Interviewer: Which surface of the target does the binder cover?

Designer: A mostly helical patch, where hydrophobic side chains lie among charged ones beside a glycine-containing loop. The target is the Na+-translocating membrane potential-generating system MpsC domain-containing protein from Bacillales. Every structure and outcome here comes from a prediction model, and none rests on a binding measurement.

Interviewer: The target sequence is: MDIEQFELELLNLINSFLKSVGGKGPKQTEVRLMGDTIVYILRGILTKREKTLIVNTEGRKMVLDARRSFMELVKERRNTEFEQFLGCKIVESYESWSLDDDSAVAVLLLDRAIFKKI

The starting design, a helical minibinder of 89 residues, is: MKLSEKEIEKLEKKLEKALSKTSLSDHKKNAYELLILQVLDNSEDQTAEEVKEFLALFFDELMKKLDKKGQKELKKVQKAMNKAVDAAA

The predicted pose of the binder on its target:
Amino acid sequence: MDIEQFELELLNLINSFLKSVGGKGPKQTEVRLMGDTIVYILRGILTKREKTLIVNTEGRKMVLDARRSFMELVKERRNTEFEQFLGCKIVESYESWSLDDDSAVAVLLLDRAIFKKI
Amino acid sequence: MKLSEKEIEKLEKKLEKALSKTSLSDHKKNAYELLILQVLDNSEDQTAEEVKEFLALFFDELMKKLDKKGQKELKKVQKAMNKAVDAAA
Repeated sequence: MDIEQFELELLNLINSFLKSVGGKGPKQTEVRLMGDTIVYILRGILTKREKTLIVNTEGRKMVLDARRSFMELVKERRNTEFEQFLGCKIVESYESWSLDDDSAVAVLLLDRAIFKKI
Repeated sequence: MKLSEKEIEKLEKKLEKALSKTSLSDHKKNAYELLILQVLDNSEDQTAEEVKEFLALFFDELMKKLDKKGQKELKKVQKAMNKAVDAAA
């Protein structure tokens, strides 16, 4: 399997996972595998309820806190399912949300490179 | 499946009332309220069973943070939500 096909299958896994833990997935997903690092970007992530809340500072804080709590709840399940596909372990992850851009980014650090860096 | 906005508003009030009786911080109450209500908001492409599974994900974690009294209050809300989901299916 070449890296482009691997990234496509990983993209499908990301979307399938997000649907399985919370329903509707993002409008767009992009993923790149760079040796021992996965970066994926989700766009169109905000719900109608979240969009009504982010009109002020308190609502923005509520939405970010809920998103962070959500990731803490599902992180182990995400790692387990992704590791089965990847054939290696996720040793660290970082997640961030941009309410103004309606986007999220995740960076996953793996315990080995899946494809050689050149 | 789809719950009406009126049904969701009724369930939201029940959830807010039950959470108000807990010792959770306002921060935690607001976060779990948002997570739970979004399951109901985004149910169009899901079966009743899928919606109930998503609700259980959040209610189970919420229950772990509560004493027995708070657990009883939140179980009543979960039951009401599950009943509404089944009726709308």

What does L37M do in the binder's second helix?

Designer: Leu37 rests against the target's Arg49, and replacing it leaves predicted binding about the same. Methionine keeps that contact, so either side chain seems able to cover the arginine's hydrocarbon stem. The start remains the best design so far.

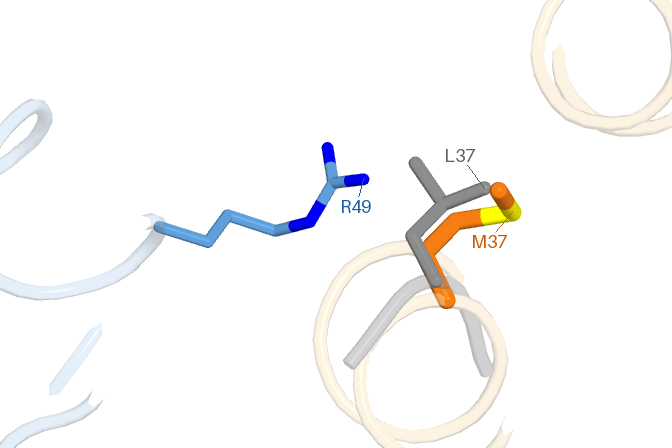
L37M beside target Arg49, with the old side chain gray, the new one orange and target residues blue. Only one of the repeated predictions is pictured each time, with dashes for its possible hydrogen bonds; the text follows the consensus of the predictions, so the two can differ.

Interviewer: What about L34V, Q38Y and Q46T together?

Designer: In helix 2, Leu34 sits among the target's Arg49, Glu50, Leu53, Val63 and Ala66, while Gln38 hydrogen-bonds to target Thr47 and touches Glu50. Loop residue Gln46 grazes target Gly23. This design is predicted to bind worse, with no reliable placement on the target. Valine may underfill the leucine's site, or tyrosine may crowd the glutamine's.

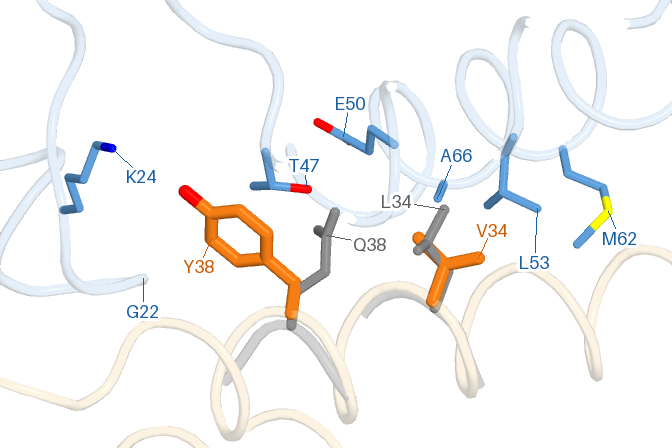
L34V and Q38Y overlaid on the earlier pose, near target Thr47, Glu50, Leu53 and Ala66.

Interviewer: And N42R alone?

Designer: Asn42, in the loop after helix 2, just brushes the target's Thr47. The substitution is predicted to impair binding. The binder's position becomes uncertain, and so faint a starting contact does little to explain why.

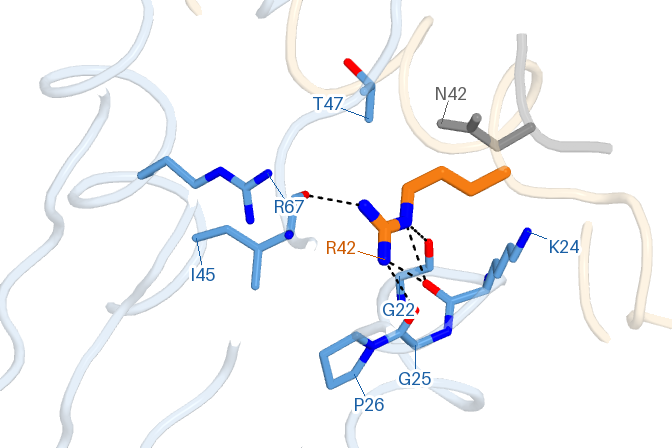
N42R with target Lys24, Thr47 and Arg67.

Interviewer: How does the design with E12Q, H27K and L34F fare?

Designer: Glu12 in helix 1 forms a salt bridge with target Arg49. His27 in helix 2 touches target Lys61 and hydrogen-bonds to Asp65, and Leu34 fills the site by target Leu53. The design comes out behind in the prediction, without a dependable binding geometry. Losing a charge, changing a hydrogen-bond partner and adding a bulky ring could each contribute.

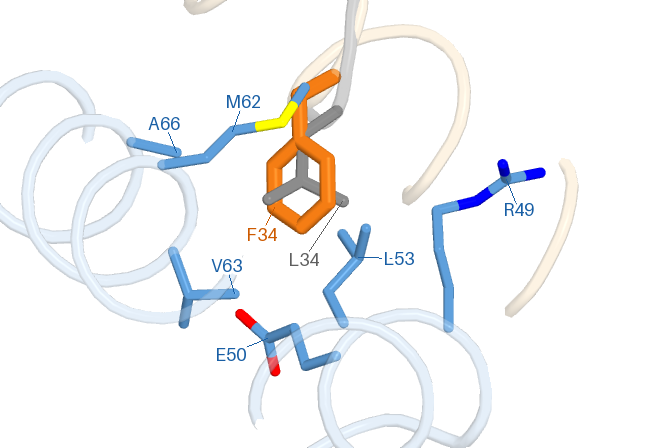
L34F among target Arg49, Glu50, Leu53, Val63 and Ala66.

Interviewer: What happens with L37P and Q38M?

Designer: These replace the leucine against target Arg49 and the glutamine bonded to target Thr47. The modelled interface deteriorates, and no clear arrangement emerges. Proline may disrupt helix 2, since it lacks a backbone amide hydrogen, while methionine lacks glutamine's polar tip.

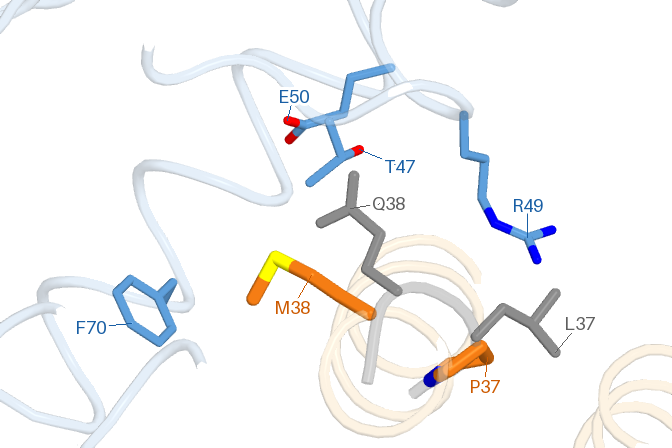
L37P and Q38M near target Thr47, Arg49 and Glu50.

Interviewer: And I8A, H27Q and A31M?

Designer: Ile8 in helix 1 scarcely reaches target Arg49, His27 meets target Lys61 and Asp65, and Ala31 in helix 2 faces target Ala66. The combination is predicted to bind worse. Its contacts are unresolved, though methionine could be too large where two alanines let the helices approach closely.

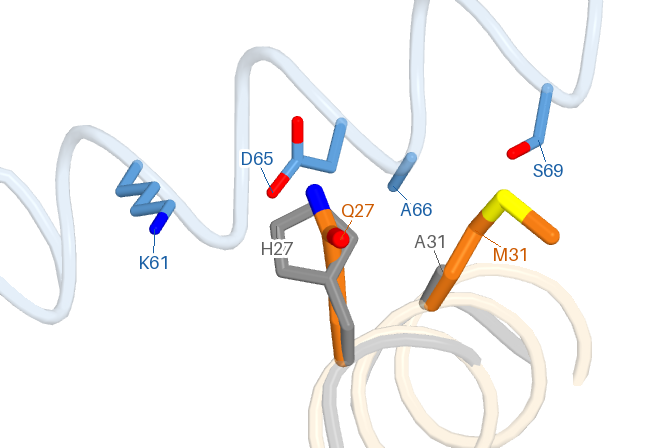
H27Q and A31M overlaid on the earlier pose, with target Lys61, Asp65 and Ala66.

Interviewer: What about A31Y with Q38A?

Designer: Again Ala31 starts against target Ala66, and Gln38 against target Thr47 and Glu50. This pair also falls behind in the prediction, with no trustworthy docking. Crowding at position 31 is plausible, as is loss of the glutamine's hydrogen bond, but neither is tested alone.

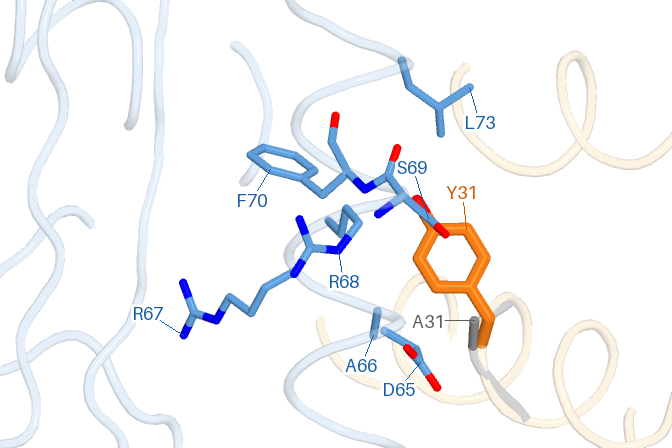
A31Y overlaid on the earlier pose, near target Asp65, Ala66, Ser69 and Phe70.

Interviewer: How about Q38N and E61L?

Designer: Gln38 bonds to target Thr47, and Glu61 in helix 3 lies against target Leu73. Together the substitutions are predicted to impair binding, leaving the complex poorly defined. Asparagine may be too short to reach the threonine, although the change at position 61 could matter too.

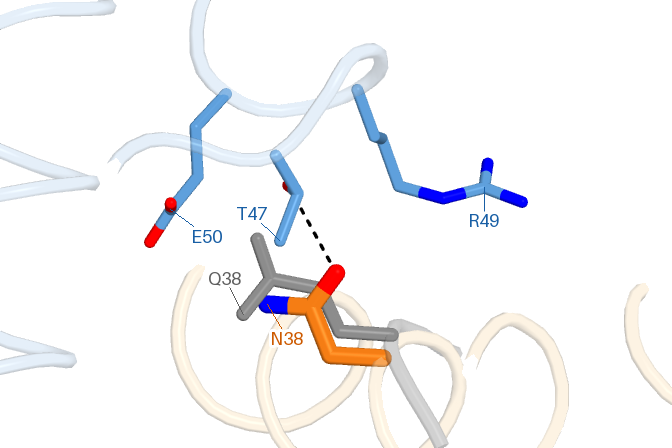
Q38N beside target Thr47, Arg49 and Glu50.

Interviewer: What does N30L do?

Designer: Asn30 in helix 2 touches the target's Met62. With leucine, the modelled interface deteriorates and the binder has no settled position. A hydrophobic residue beside methionine looks reasonable, so the contacts do not explain this. The start is still the best design so far.

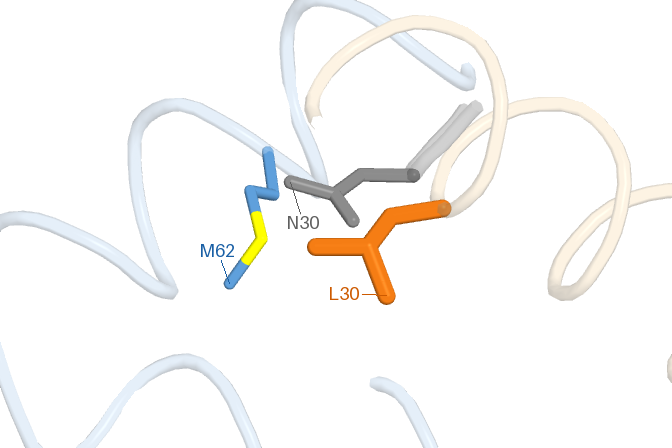
N30L next to target Met62.

Interviewer: And L35S with F58N?

Designer: Leu35 in helix 2 covers target Ala66 and Phe70, and Phe58 in helix 3 covers target Phe70 and Leu73. The design comes out about level in the prediction and is not kept. Both polar replacements only skim those partners, and Gln38 loses its contacts. However, Leu34 reaches target Met62, Asn42 hydrogen-bonds to the backbone of target Gly22, and Gln46 meets target Gly23, which may compensate.

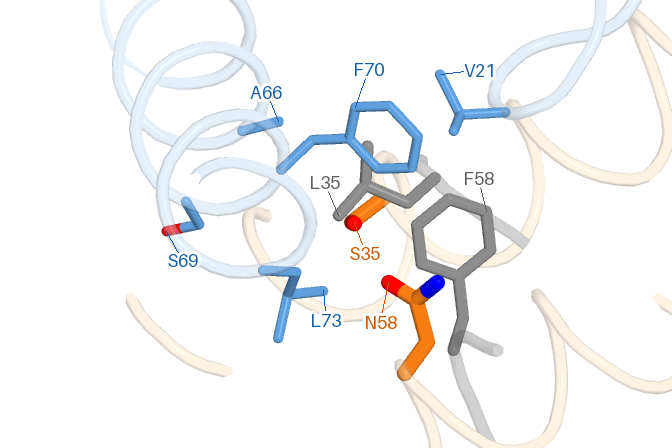
L35S and F58N with target Ala66, Phe70 and Leu73.

Interviewer: What about L35D and V39R?

Designer: Leu35 lies on target Ala66 and Phe70, while Val39, a helical turn along, has no consistent partner. This design is predicted to bind far better and becomes the best design so far. Asp35 touches target Ala66 and hydrogen-bonds to Ser69. Arg39 hydrogen-bonds to the backbone of target Ser20 and Val21 and lies against Val21 and Gly22, although the binder's Glu12 loses its salt bridge. Arginine probably suits the exposed carbonyls at the end of that target helix, but the gain belongs to the pair.

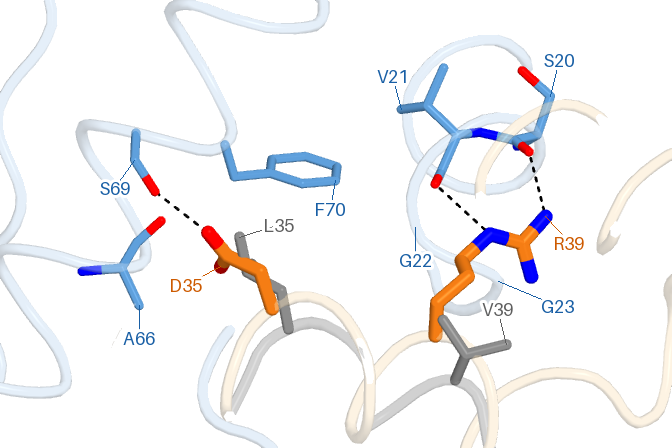
L35D and V39R with target Ser20, Val21, Gly22, Ala66 and Ser69.

Interviewer: From there, what do L37R and F54Y do?

Designer: Leu37 touches target Arg49, and Phe54 in helix 3 now sits against target Phe70 and Leu73. The design comes out far behind in the prediction, with no credible placement. Arg37 may repel the target's arginine, or tyrosine's hydroxyl may be unwelcome among hydrophobic neighbours.

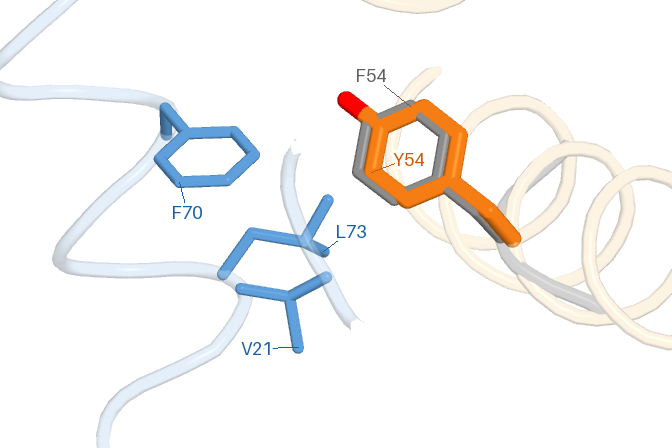
F54Y overlaid on the earlier pose, near target Val21, Phe70 and Leu73.

Interviewer: And L57S?

Designer: Leu57 in helix 3 leans on the target's Leu73. Serine is predicted to impair binding severely, and the docking becomes unreliable. A small polar side chain probably removes hydrophobic support from the interface or from the binder's own fold.

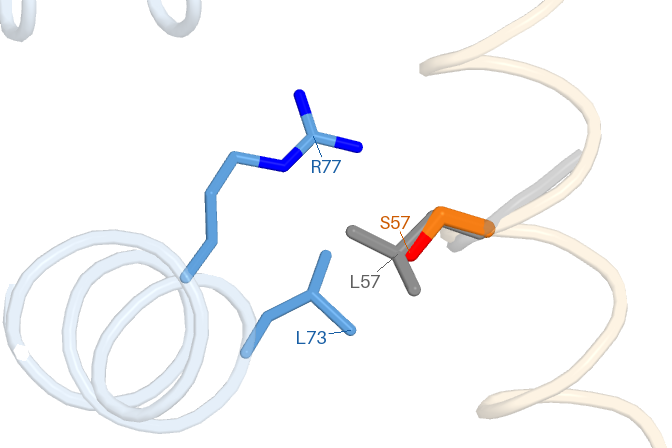
L57S overlaid on the earlier pose, beside target Leu73 and Arg77.

Interviewer: What happens with N30G, D35L and L37M?

Designer: Asn30 touches target Met62, Asp35 meets target Ala66 and Ser69, and Leu37 covers target Arg49. The modelled interface improves greatly, and all three substitutions carry forward. Gly30 hardly reaches target Met62, the restored Leu35 lies on target Phe70, and Met37 stays on target Arg49. The binder's Glu12 regains its salt bridge, and His27 reaches target Met62. Renewed hydrophobic contact and less bulk at position 30 may seat helix 2 better, though their shares cannot be separated.

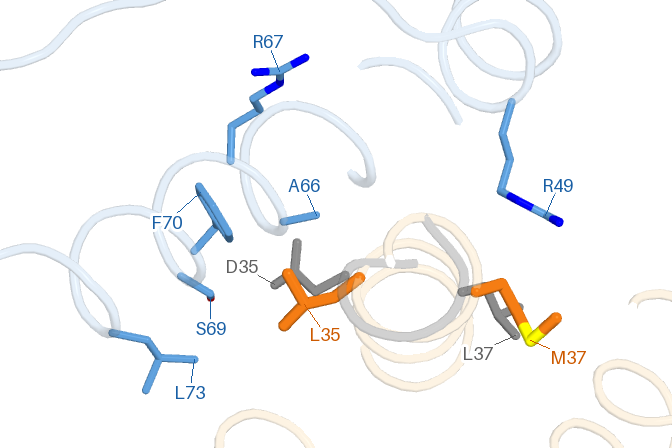
D35L and L37M with target Arg49, Ala66, Ser69 and Phe70.

Interviewer: How does F54T fare in that design?

Designer: Here Phe54 touches the target's Ser20, Val21 and Arg77. Threonine is predicted to improve binding, giving the best design so far. It hydrogen-bonds to the backbone of target Val21, suggesting that a small polar group suits this helix end better than a large ring.

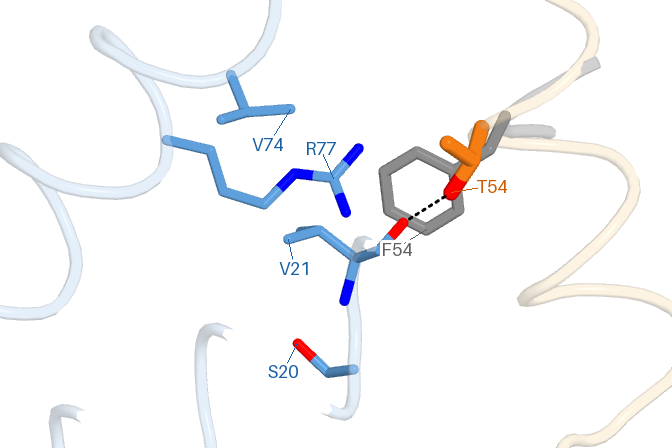
F54T near target Ser20, Val21, Val74 and Arg77.

Interviewer: What about F58I?

Designer: Phe58 lies against target Phe70 and Leu73. The substitution comes out ahead in the prediction and is kept. Ile58 retains the contact with Phe70, which the binder's Thr54 now touches too, and Asp41 settles against target Arg49. Meanwhile Leu34 leaves target Ala66, and Gln38 loses a hydrogen bond to target Glu50. The smaller side chain may let helix 3 fit more closely.

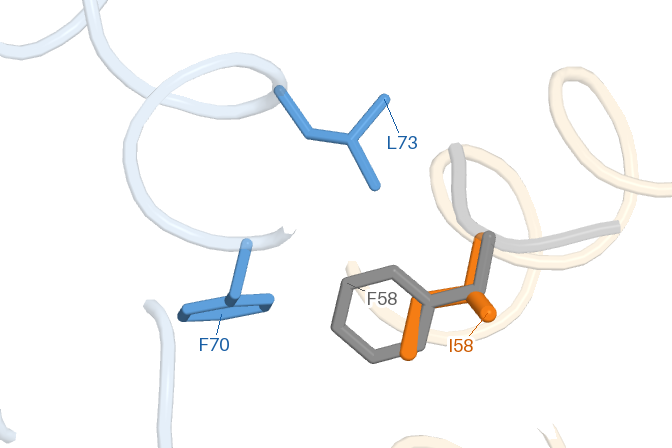
F58I beside target Phe70 and Leu73.

Interviewer: And Q46M with I58L?

Designer: Gln46 rests on target Gly23, and Ile58 on target Phe70. This design is predicted to bind much worse. Both replacements keep those partners, but Arg39 loses its hydrogen bond to target Ser20 and its packing against Val21. Either substitution might disturb the arginine indirectly.

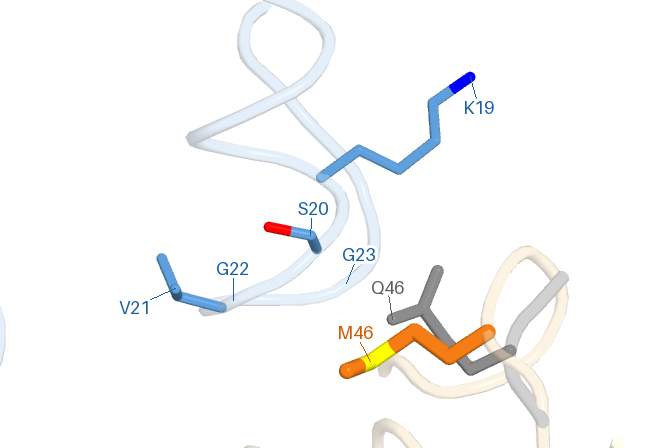
Q46M near target Ser20, Val21, Gly22 and Gly23.

Interviewer: What does D45E do?

Designer: Asp45, in the binder's loop, only grazes target Lys19. Predicted binding is essentially unchanged, so the substitution is not kept. The longer glutamate forms a salt bridge with that lysine, but competition from water may leave little net benefit.

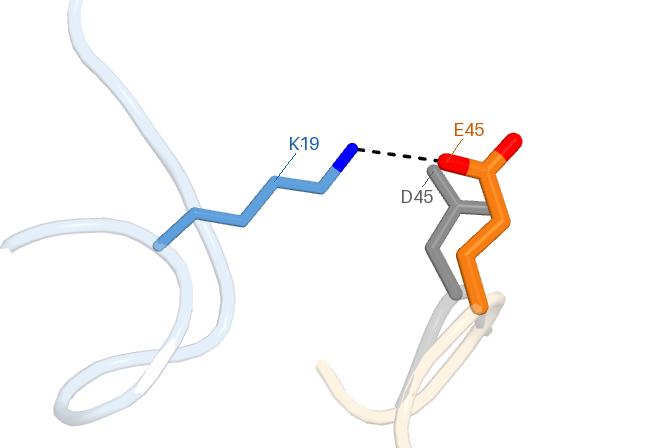
D45E beside target Lys19.

Interviewer: Which design is best overall?

Designer: The one carrying N30G, L37M, V39R, F54T and F58I, which is predicted to bind far better than the start and has a confidently modelled interface. Its sequence is: MKLSEKEIEKLEKKLEKALSKTSLSDHKKGAYELLIMQRLDNSEDQTAEEVKETLALIFDELMKKLDKKGQKELKKVQKAMNKAVDAAA

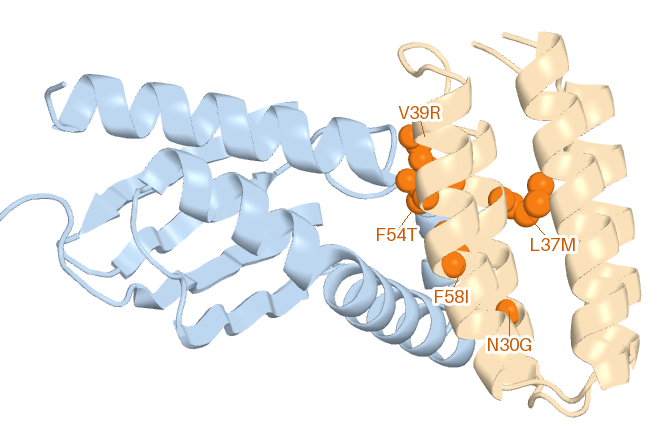
The whole final complex, with the target pale blue, the binder pale orange and side chains that differ from the start as orange spheres.

Interviewer: So what does this target want from a binder?

Designer: The predictions favor a hydrophobic face on helix 2, with Leu34 against target Leu53 and Val63, and Leu35 against target Ala66 and Phe70. Polar residues flank it: His27 bonds to target Asp65, and Gln38 to target Thr47. The target's Arg49 takes the binder's acidic Glu12 and Asp41, with methionine or leucine at position 37 alongside.

At the target's helix end around Ser20 and Val21, they favor side chains that hydrogen-bond to the backbone, as the binder's Arg39 and Thr54 do. In helix 3, they favor keeping Leu57 and placing a compact isoleucine at 58 against target Phe70.

They disfavor leucine at binder position 30, arginine at 42 and serine at 57, each tested alone. Bulk at 31, resizing Leu34, proline or arginine at 37, replacing Gln38, tyrosine at 54 and pairing Met46 with Leu58 also look risky, though that evidence comes only from combined substitutions.